Researcher: The target is a PEP-utilizing enzyme from Haloplanus, possibly just one domain of it.

Target sequence: MAEGFHYTGASIINGTSASTGRATGYAHCVEVDLPEGDRLRFEHIHGVENIQEGDIVVMPDLLPAMCEWVDDADGFVVYGEERLTGRGSTYARQLEIPAVIDCPDIQSKVSTGDVLTVDCNAQWVLIHDQETS

Starting minibinder: SRAKRLYKVAKKILKLLKEELKDNKEAQIIIEFFEESVEFLNEYVEESDDEEKNEELYKKAIKRLIRFYKKNGLDASELEKVLQ

Structure prediction before any mutation:
């Protein structure tokens, strides 16, 4: 697994790097309300307007309609079916935003407010434990 | 309205990008992505009565297009005047 990580109880989710670089920030997990049998469209994605500068956006897909809000983020985690030649990956690469794709397991392990590191060199997302005392 | 003028400016920049980078396949993917983004923004703005926010959203979109234009080695000096 990853050898460059501190032993602090953090979780590692392996993925595929769509871009370069590394970013650490608060997760902003967009909310998805997709009716059965329907195709994902922007109307099914909620909460993009609450993205804060420096966040790591966790999303099923990067849709064109999301651009105005994700522009404030420092990194992306895309957990739906995304390819390195796909539009979201190309966007991250061209805009030089750290992004890890192919992370289907992240939905069950990350909540908005968690601290994430997107590390394109390591090809993973690091989910940091948060001390609650 | 001011937002409607900025929409037209964004569309003109997209046309320039499409022509100037027509032989760059990866750039065309992003330009089409931006085209869809601007069309969605236009629909969003037509349903909104917050003119100041609408104008801000379009300026943000235009800045993104200009940044992409410059990243691809094109001279954006004339385009940057639009944001004045």
């Amino acid at each position: 697994m990853a050898e460059g990580f501190h032993y602090t109880g953090a979780s590692i989710i392996n993925g595929t790097s769509a871009s370069t670089g590394r970013a650490t920030g608060y997760a902003h997990c967009v909310e998805v309300d997709l009716p059965e049998g329907d195709r994902l469209r922007f109307e099914h994605i909620h909460g993009v307007e609450n993205i804060q500068e420096g966040d790591i956006v966790v999303m099923p897909d990067l849709l064109p309609a999301m651009c105005e809000w994700v522009d404030d983020a420092d990194g992306f985690v895309v957990y739906g079916e995304e390819r390195l030649t796909g539009r979201g990956s190309t966007y991250a690469r061209q805009l030089e935003i750290p992004a890890v794709i192919d992370c289907p397991d992240i939905q069950s392990k990350v909540s908005t407010g968690d601290v994430l590191t997107v590390d394109c060199n390591a090809q993973w997302v690091l989910i940091h434990d948060q001390e609650t005392s | 309205s001011r937002a409607k003028r900025l929409y037209k400016v964004a569309k003109k920049i997209l046309k320039l990008l499409k022509e100037e980078l027509k032989d760059n396949k990866e750039a065309q993917i992003i330009i089409e992505f931006f085209e869809e983004s601007v069309e969605f923004l236009n629909e969003y703005v037509e349903e909104s009565d917050d003119e100041e926010k609408n104008e801000e959203l379009y300026k943000k979109a235009i800045k993104r297009l200009i940044r992409f234009y410059k990243k691809n080695g094109l001279d954006a000096s004339e385009l940057e005047k639009v944001l004045q």

Modeller: All the structures and binding outcomes we discuss are computed, not measured.

Researcher: Does F40S, in the binder's helix 2, make the association less stable?

Modeller: No, predicted stability is about the same. Phenylalanine lies against the target's F42 and A65, while serine reaches only A65, so the ring seems dispensable. The starting design remains our reference.

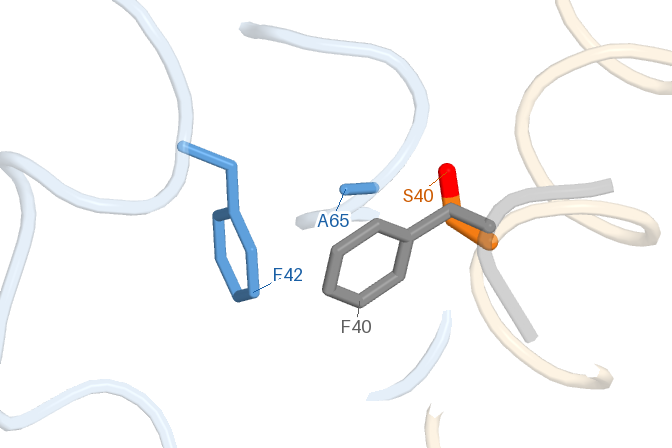
F40S beside target F42 and A65, with the old side chain gray, the new one orange and target residues blue. The close-ups each come from a single predicted structure, whose polar contacts are dashed; a bond that most other predictions lack is treated as absent in the text.

Researcher: Is binding preserved with R64I, in helix 3?

Modeller: Preserved and greatly improved, the prediction says. Arginine forms salt bridges with target E68 and D71 and touches C67 and Y91. Isoleucine just rests against D71, while binder S37 gains a hydrogen bond to target E68. A compact hydrophobic residue may fit here better than a long charged one that is costly to bury. R64I joins the reference.

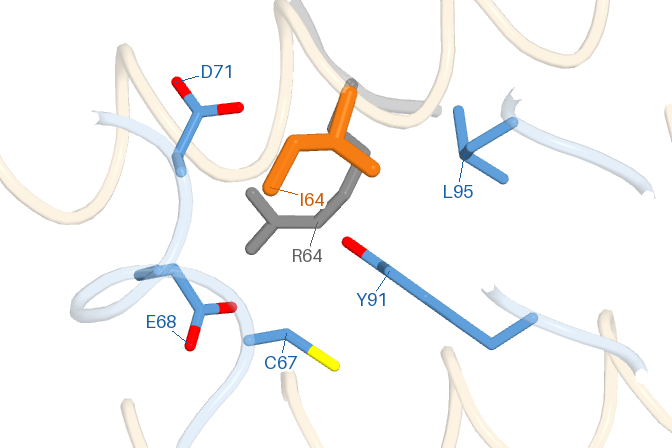
R64I with target C67, E68, D71, Y91 and L95.

Researcher: Is A61S, also in helix 3, likely to gain or lose affinity?

Modeller: Likely neither; predicted affinity holds. Serine keeps alanine's contact with target E68 and adds a hydrogen bond to it, which perhaps only repays the cost of shedding water. Alanine stays.

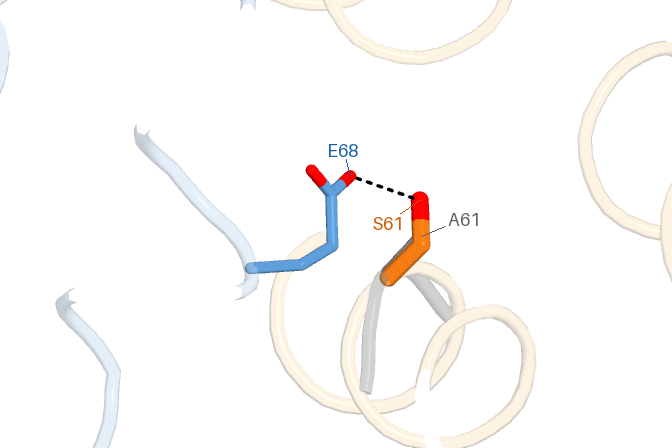
A61S beside target E68.

Researcher: Does L57K, in the same helix, destabilize the complex?

Modeller: Yes, the modelled association becomes less stable. Lysine touches target W69 as leucine does, but binder K53 loses its contact with that ring. The edit may bring in a charge with no partner to offset it. Leucine stays.

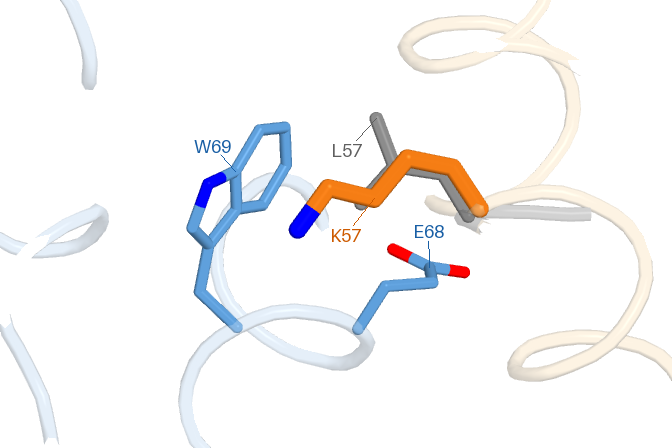
L57K near target E68 and W69.

Researcher: Does binding survive E26D, in helix 2?

Modeller: Yes, it is predicted to be essentially preserved. Glutamate touches target T90, pairs with R93 and hydrogen-bonds to Q94. The shorter aspartate only grazes T90 and Q94, so those polar links apparently add little. The reference is unchanged.

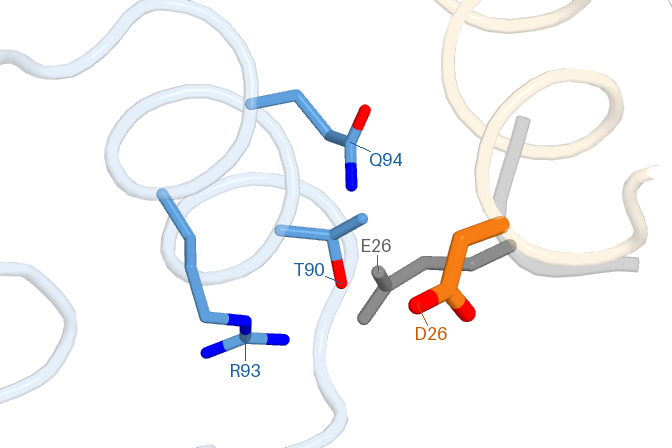
E26D with target T90, R93 and Q94.

Researcher: Would you expect S37R, mid-helix 2, to gain or lose affinity?

Modeller: I expect a large loss. Serine hydrogen-bonds to the target's P64 backbone and to E68. Arginine trades those bonds for links to D71 and Y91, while binder L41 loses target E68, and binder K53 and L57 lose W69. Its bulk probably disrupts a close fit, so serine stays.

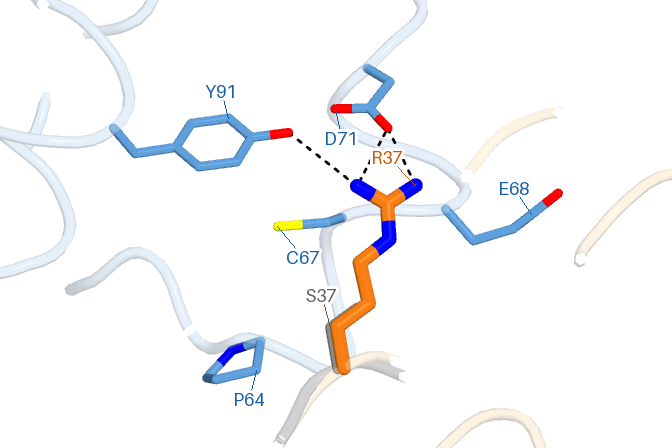
S37R among target P64, C67, E68, D71 and Y91.

Researcher: Back in helix 3, does L57R make the association less stable?

Modeller: No, computed stability is about the same. Arginine keeps the contact with target W69 and adds a salt bridge to E68, though binder S37 and L41 lose their hold on that glutamate. The bridge, which lysine lacks, may explain why this charge is tolerated. The edit is not carried forward.

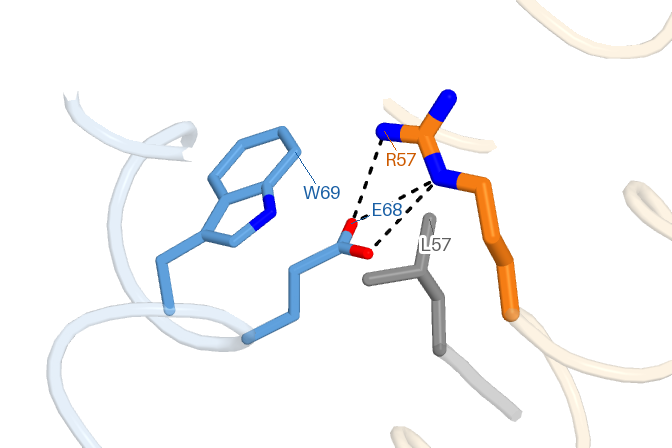
L57R beside target E68 and W69.

Researcher: Is binding preserved with F40Y, in helix 2?

Modeller: Yes, essentially preserved in the prediction. Both rings sit against target A65, and the hydroxyl finds no new partner. Together with the serine result, this suggests a permissive position. Phenylalanine stays.

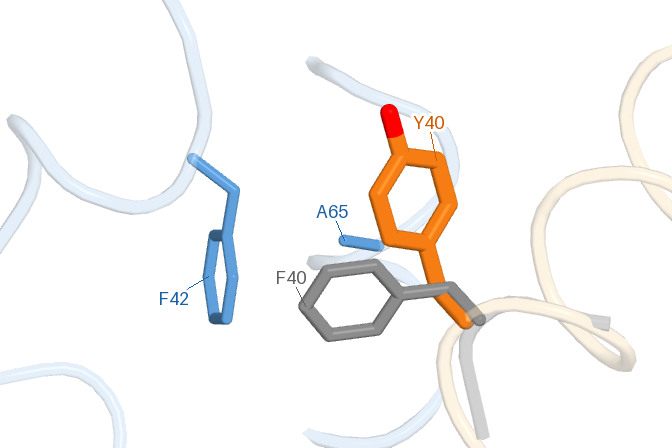
F40Y near target F42 and A65.

Researcher: How is affinity likely to respond to F68E, in the binder's helix 3?

Modeller: It is predicted to fall sharply. Phenylalanine rests on target Q94, which glutamate hardly reaches, and binder K71 loses packing against target E96. A charge probably suits this spot beside the target's L95 poorly. The reference stands.

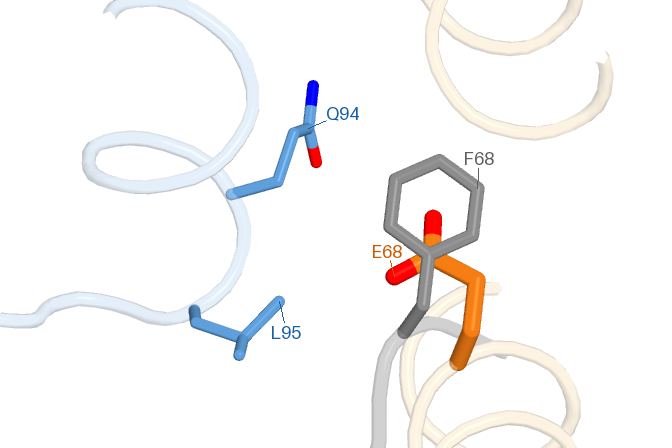
F68E beside target Q94 and L95.

Researcher: Does F68L make the association less stable?

Modeller: No, the modelled association becomes more stable. Leucine exchanges the ring's contact with target Q94 for one with L95, and binder F34 now also touches target C67. Leucine against leucine is plausibly the better hydrophobic match. The reference now carries R64I and F68L.

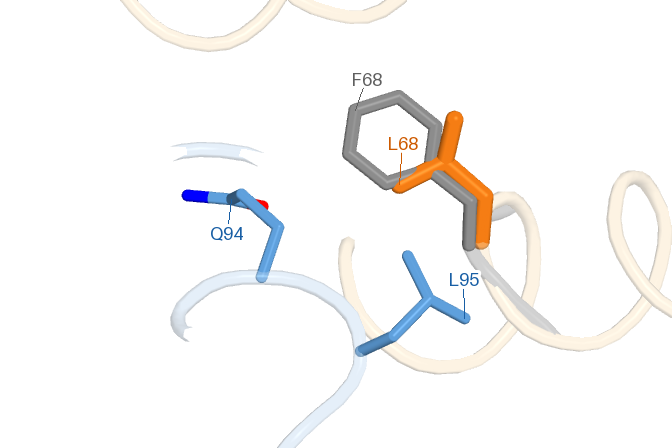
F68L beside target Q94 and L95.

Researcher: Is binding preserved with R67K, next door?

Modeller: Yes, it is expected to be essentially preserved. Lysine keeps arginine's salt bridge to target D71 and its contact with L95, but not the hydrogen bond to the L95 backbone. Either long, positive side chain seems adequate. Arginine stays.

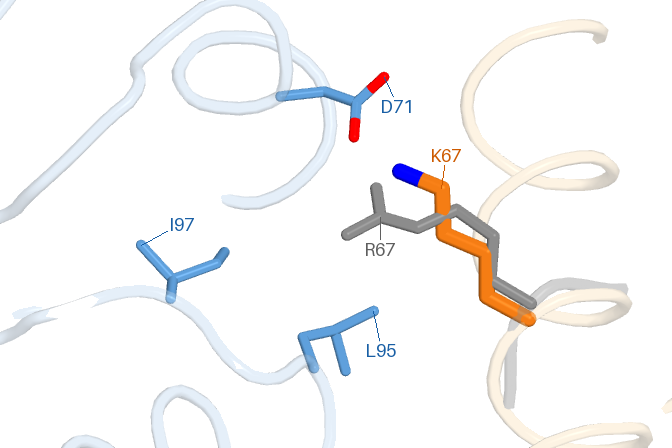
R67K with target D71, L95 and I97.

Researcher: Is I30Q, in helix 2, likely to gain or lose affinity?

Modeller: It is predicted to lose a great deal. Isoleucine nestles against target T90, Y91 and Q94, whereas glutamine keeps only Y91. Binder E26 also loses its contacts, but the E26D result suggests that the lost hydrophobic packing matters more. Isoleucine stays.

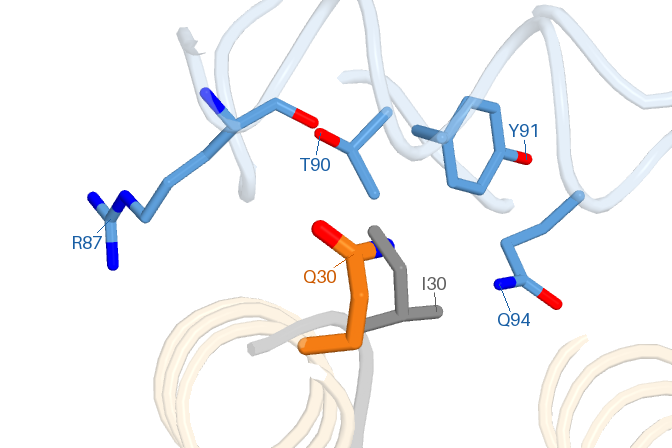
I30Q among target R87, T90, Y91 and Q94.

Researcher: On the current reference, does E26D destabilize the complex?

Modeller: No, predicted stability is again about the same. Aspartate touches target T90 but gives up the links to R93 and Q94, which again look optional. Glutamate stays.

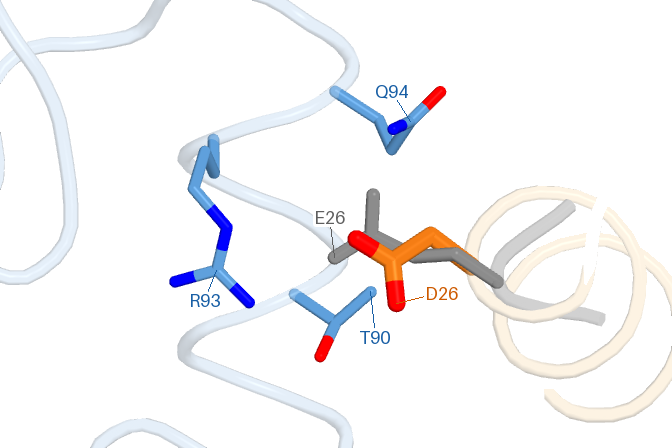
E26D with target T90, R93 and Q94.

Researcher: Is binding preserved with K60Q, in helix 3?

Modeller: No, predicted binding is reduced. Lysine forms a salt bridge with target D72. Glutamine hydrogen-bonds to D71 and D72 and touches E68, but neutral contacts apparently cannot replace a positive charge facing this acidic patch. Lysine stays.

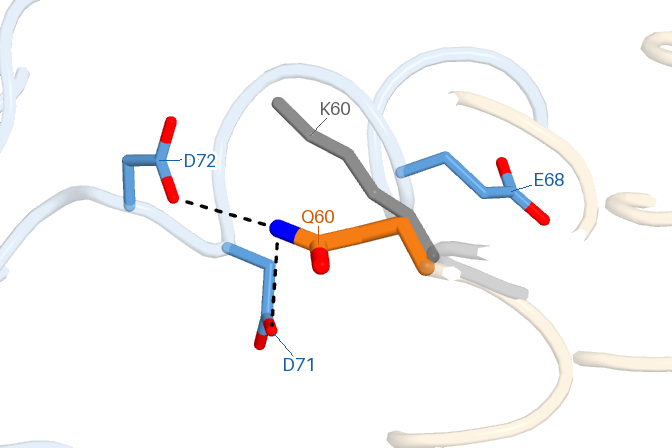
K60Q beside target E68, D71 and D72.

Researcher: What about affinity with E36A, in helix 2?

Modeller: A large loss is predicted. Alanine still touches target P64 but cannot make glutamate's salt bridge with R87. New contacts from binder F40 and E43 evidently do not compensate, and the edit is dropped.

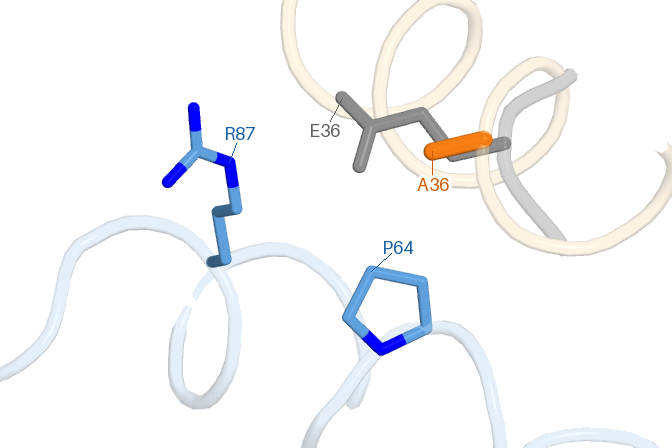
E36A beside target P64 and R87.

Researcher: Does F33A, a helical turn away, make the association less stable?

Modeller: Yes, far less stable in the prediction. Phenylalanine sits among target L62, L63, P64, C67, R87 and Y91, and alanine reaches only R87. Binder E36 loses its salt bridge too. The ring probably anchors the helix in this largely hydrophobic pocket, and it stays.

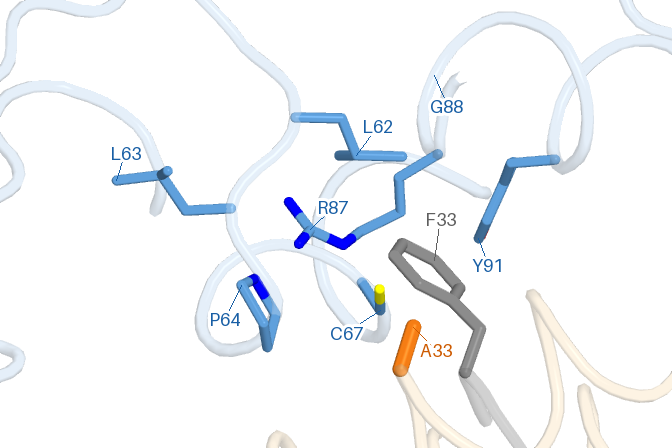
F33A among target L62, L63, P64, C67, R87, G88 and Y91.

Researcher: Is binding preserved with A61K, in helix 3?

Modeller: No, computed binding is greatly reduced. Lysine adds a salt bridge to target E68, which alanine merely touches, but binder S37 loses its hydrogen bond there, and binder Y44 and L57 lose target W69. Since serine is tolerated, the likely problem is size. Alanine stays.

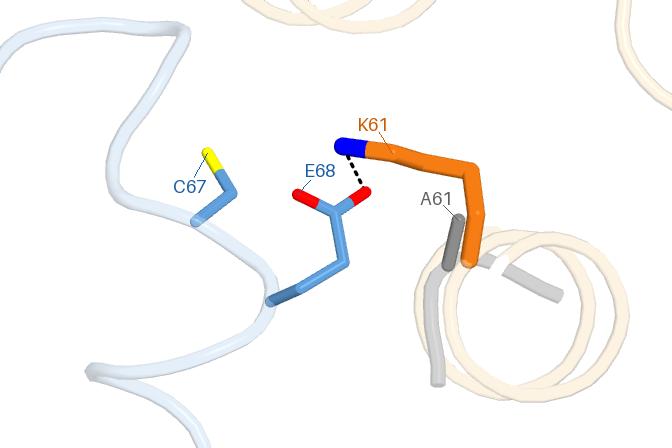
A61K near target C67 and E68.

Researcher: Is E36R, in helix 2, likely to gain or lose affinity?

Modeller: It is expected to lose heavily. Contact with target P64 remains, but the salt bridge gives way to a positive charge close to R87, which probably adds repulsion. The reference stands.

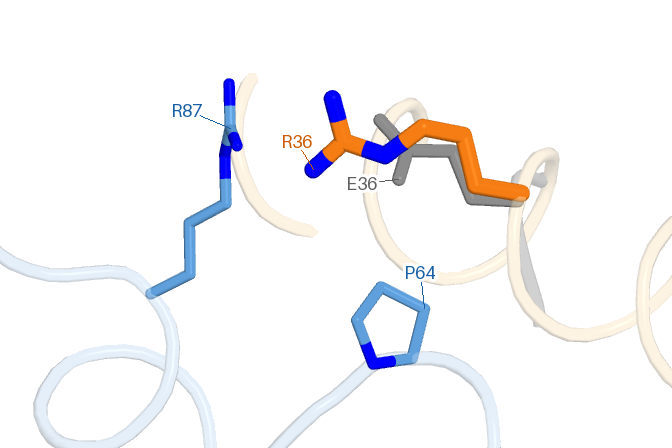
E36R beside target P64 and R87.

Researcher: Does E36Y make the association less stable?

Modeller: Yes, the modelled association is much less stable, so glutamate stays. Tyrosine also touches target P64 without pairing with R87. Small, positive and aromatic replacements all fare badly, pointing to the lost salt bridge as the common cause.

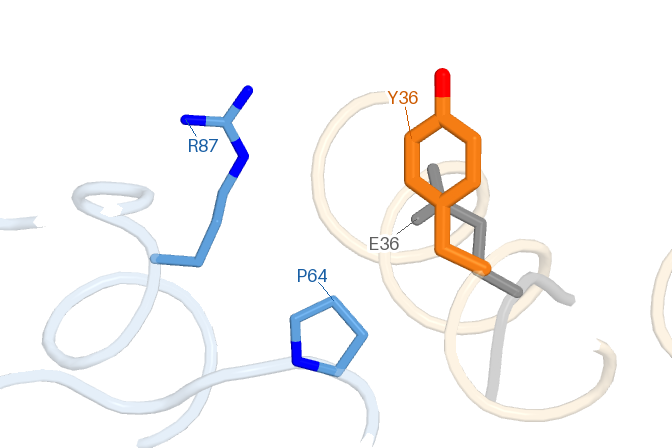
E36Y beside target P64 and R87.

Researcher: Which design comes out best overall?

Modeller: The one carrying R64I and F68L. It is predicted to bind far better than the start, and its modelled interface is confident.

Final sequence: SRAKRLYKVAKKILKLLKEELKDNKEAQIIIEFFEESVEFLNEYVEESDDEEKNEELYKKAIKILIRLYKKNGLDASELEKVLQ

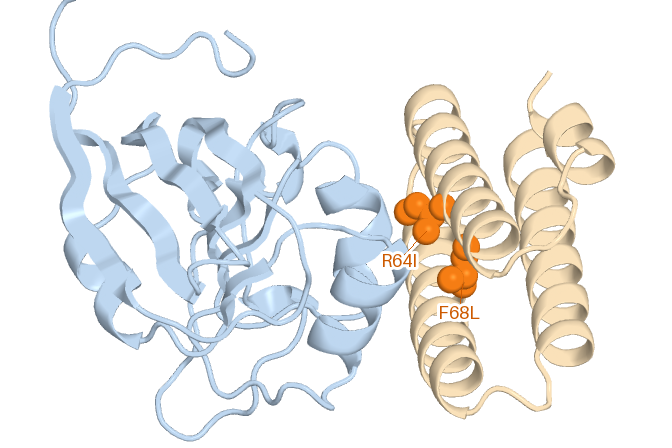
The final complex, with the target pale blue, the binder pale orange and the side chains that differ from the start as orange spheres.

Researcher: What does this target want from a binder?

Modeller: The predictions favor a hydrophobic core on helix 2, with F33 in the pocket around target P64, C67 and Y91, and I30 against T90, Y91 and Q94. On helix 3, they favor aliphatic side chains: isoleucine at 64 in place of arginine, and leucine at 68 against target L95.

They also favor a negative charge at binder 36, facing target R87, and a positive one at 60, facing D72. Binder positions 37 and 61, beside target E68, do best with small residues. There is more freedom at 26 and 40, while 67 accepts arginine or lysine, and 57 accepts leucine or arginine but fares worse with lysine.

The changes to avoid are removing the ring at 33, putting glutamine at 30 or glutamate at 68, losing the charges at 36 and 60, and crowding 37 or 61 with long side chains, even ones that add a salt bridge.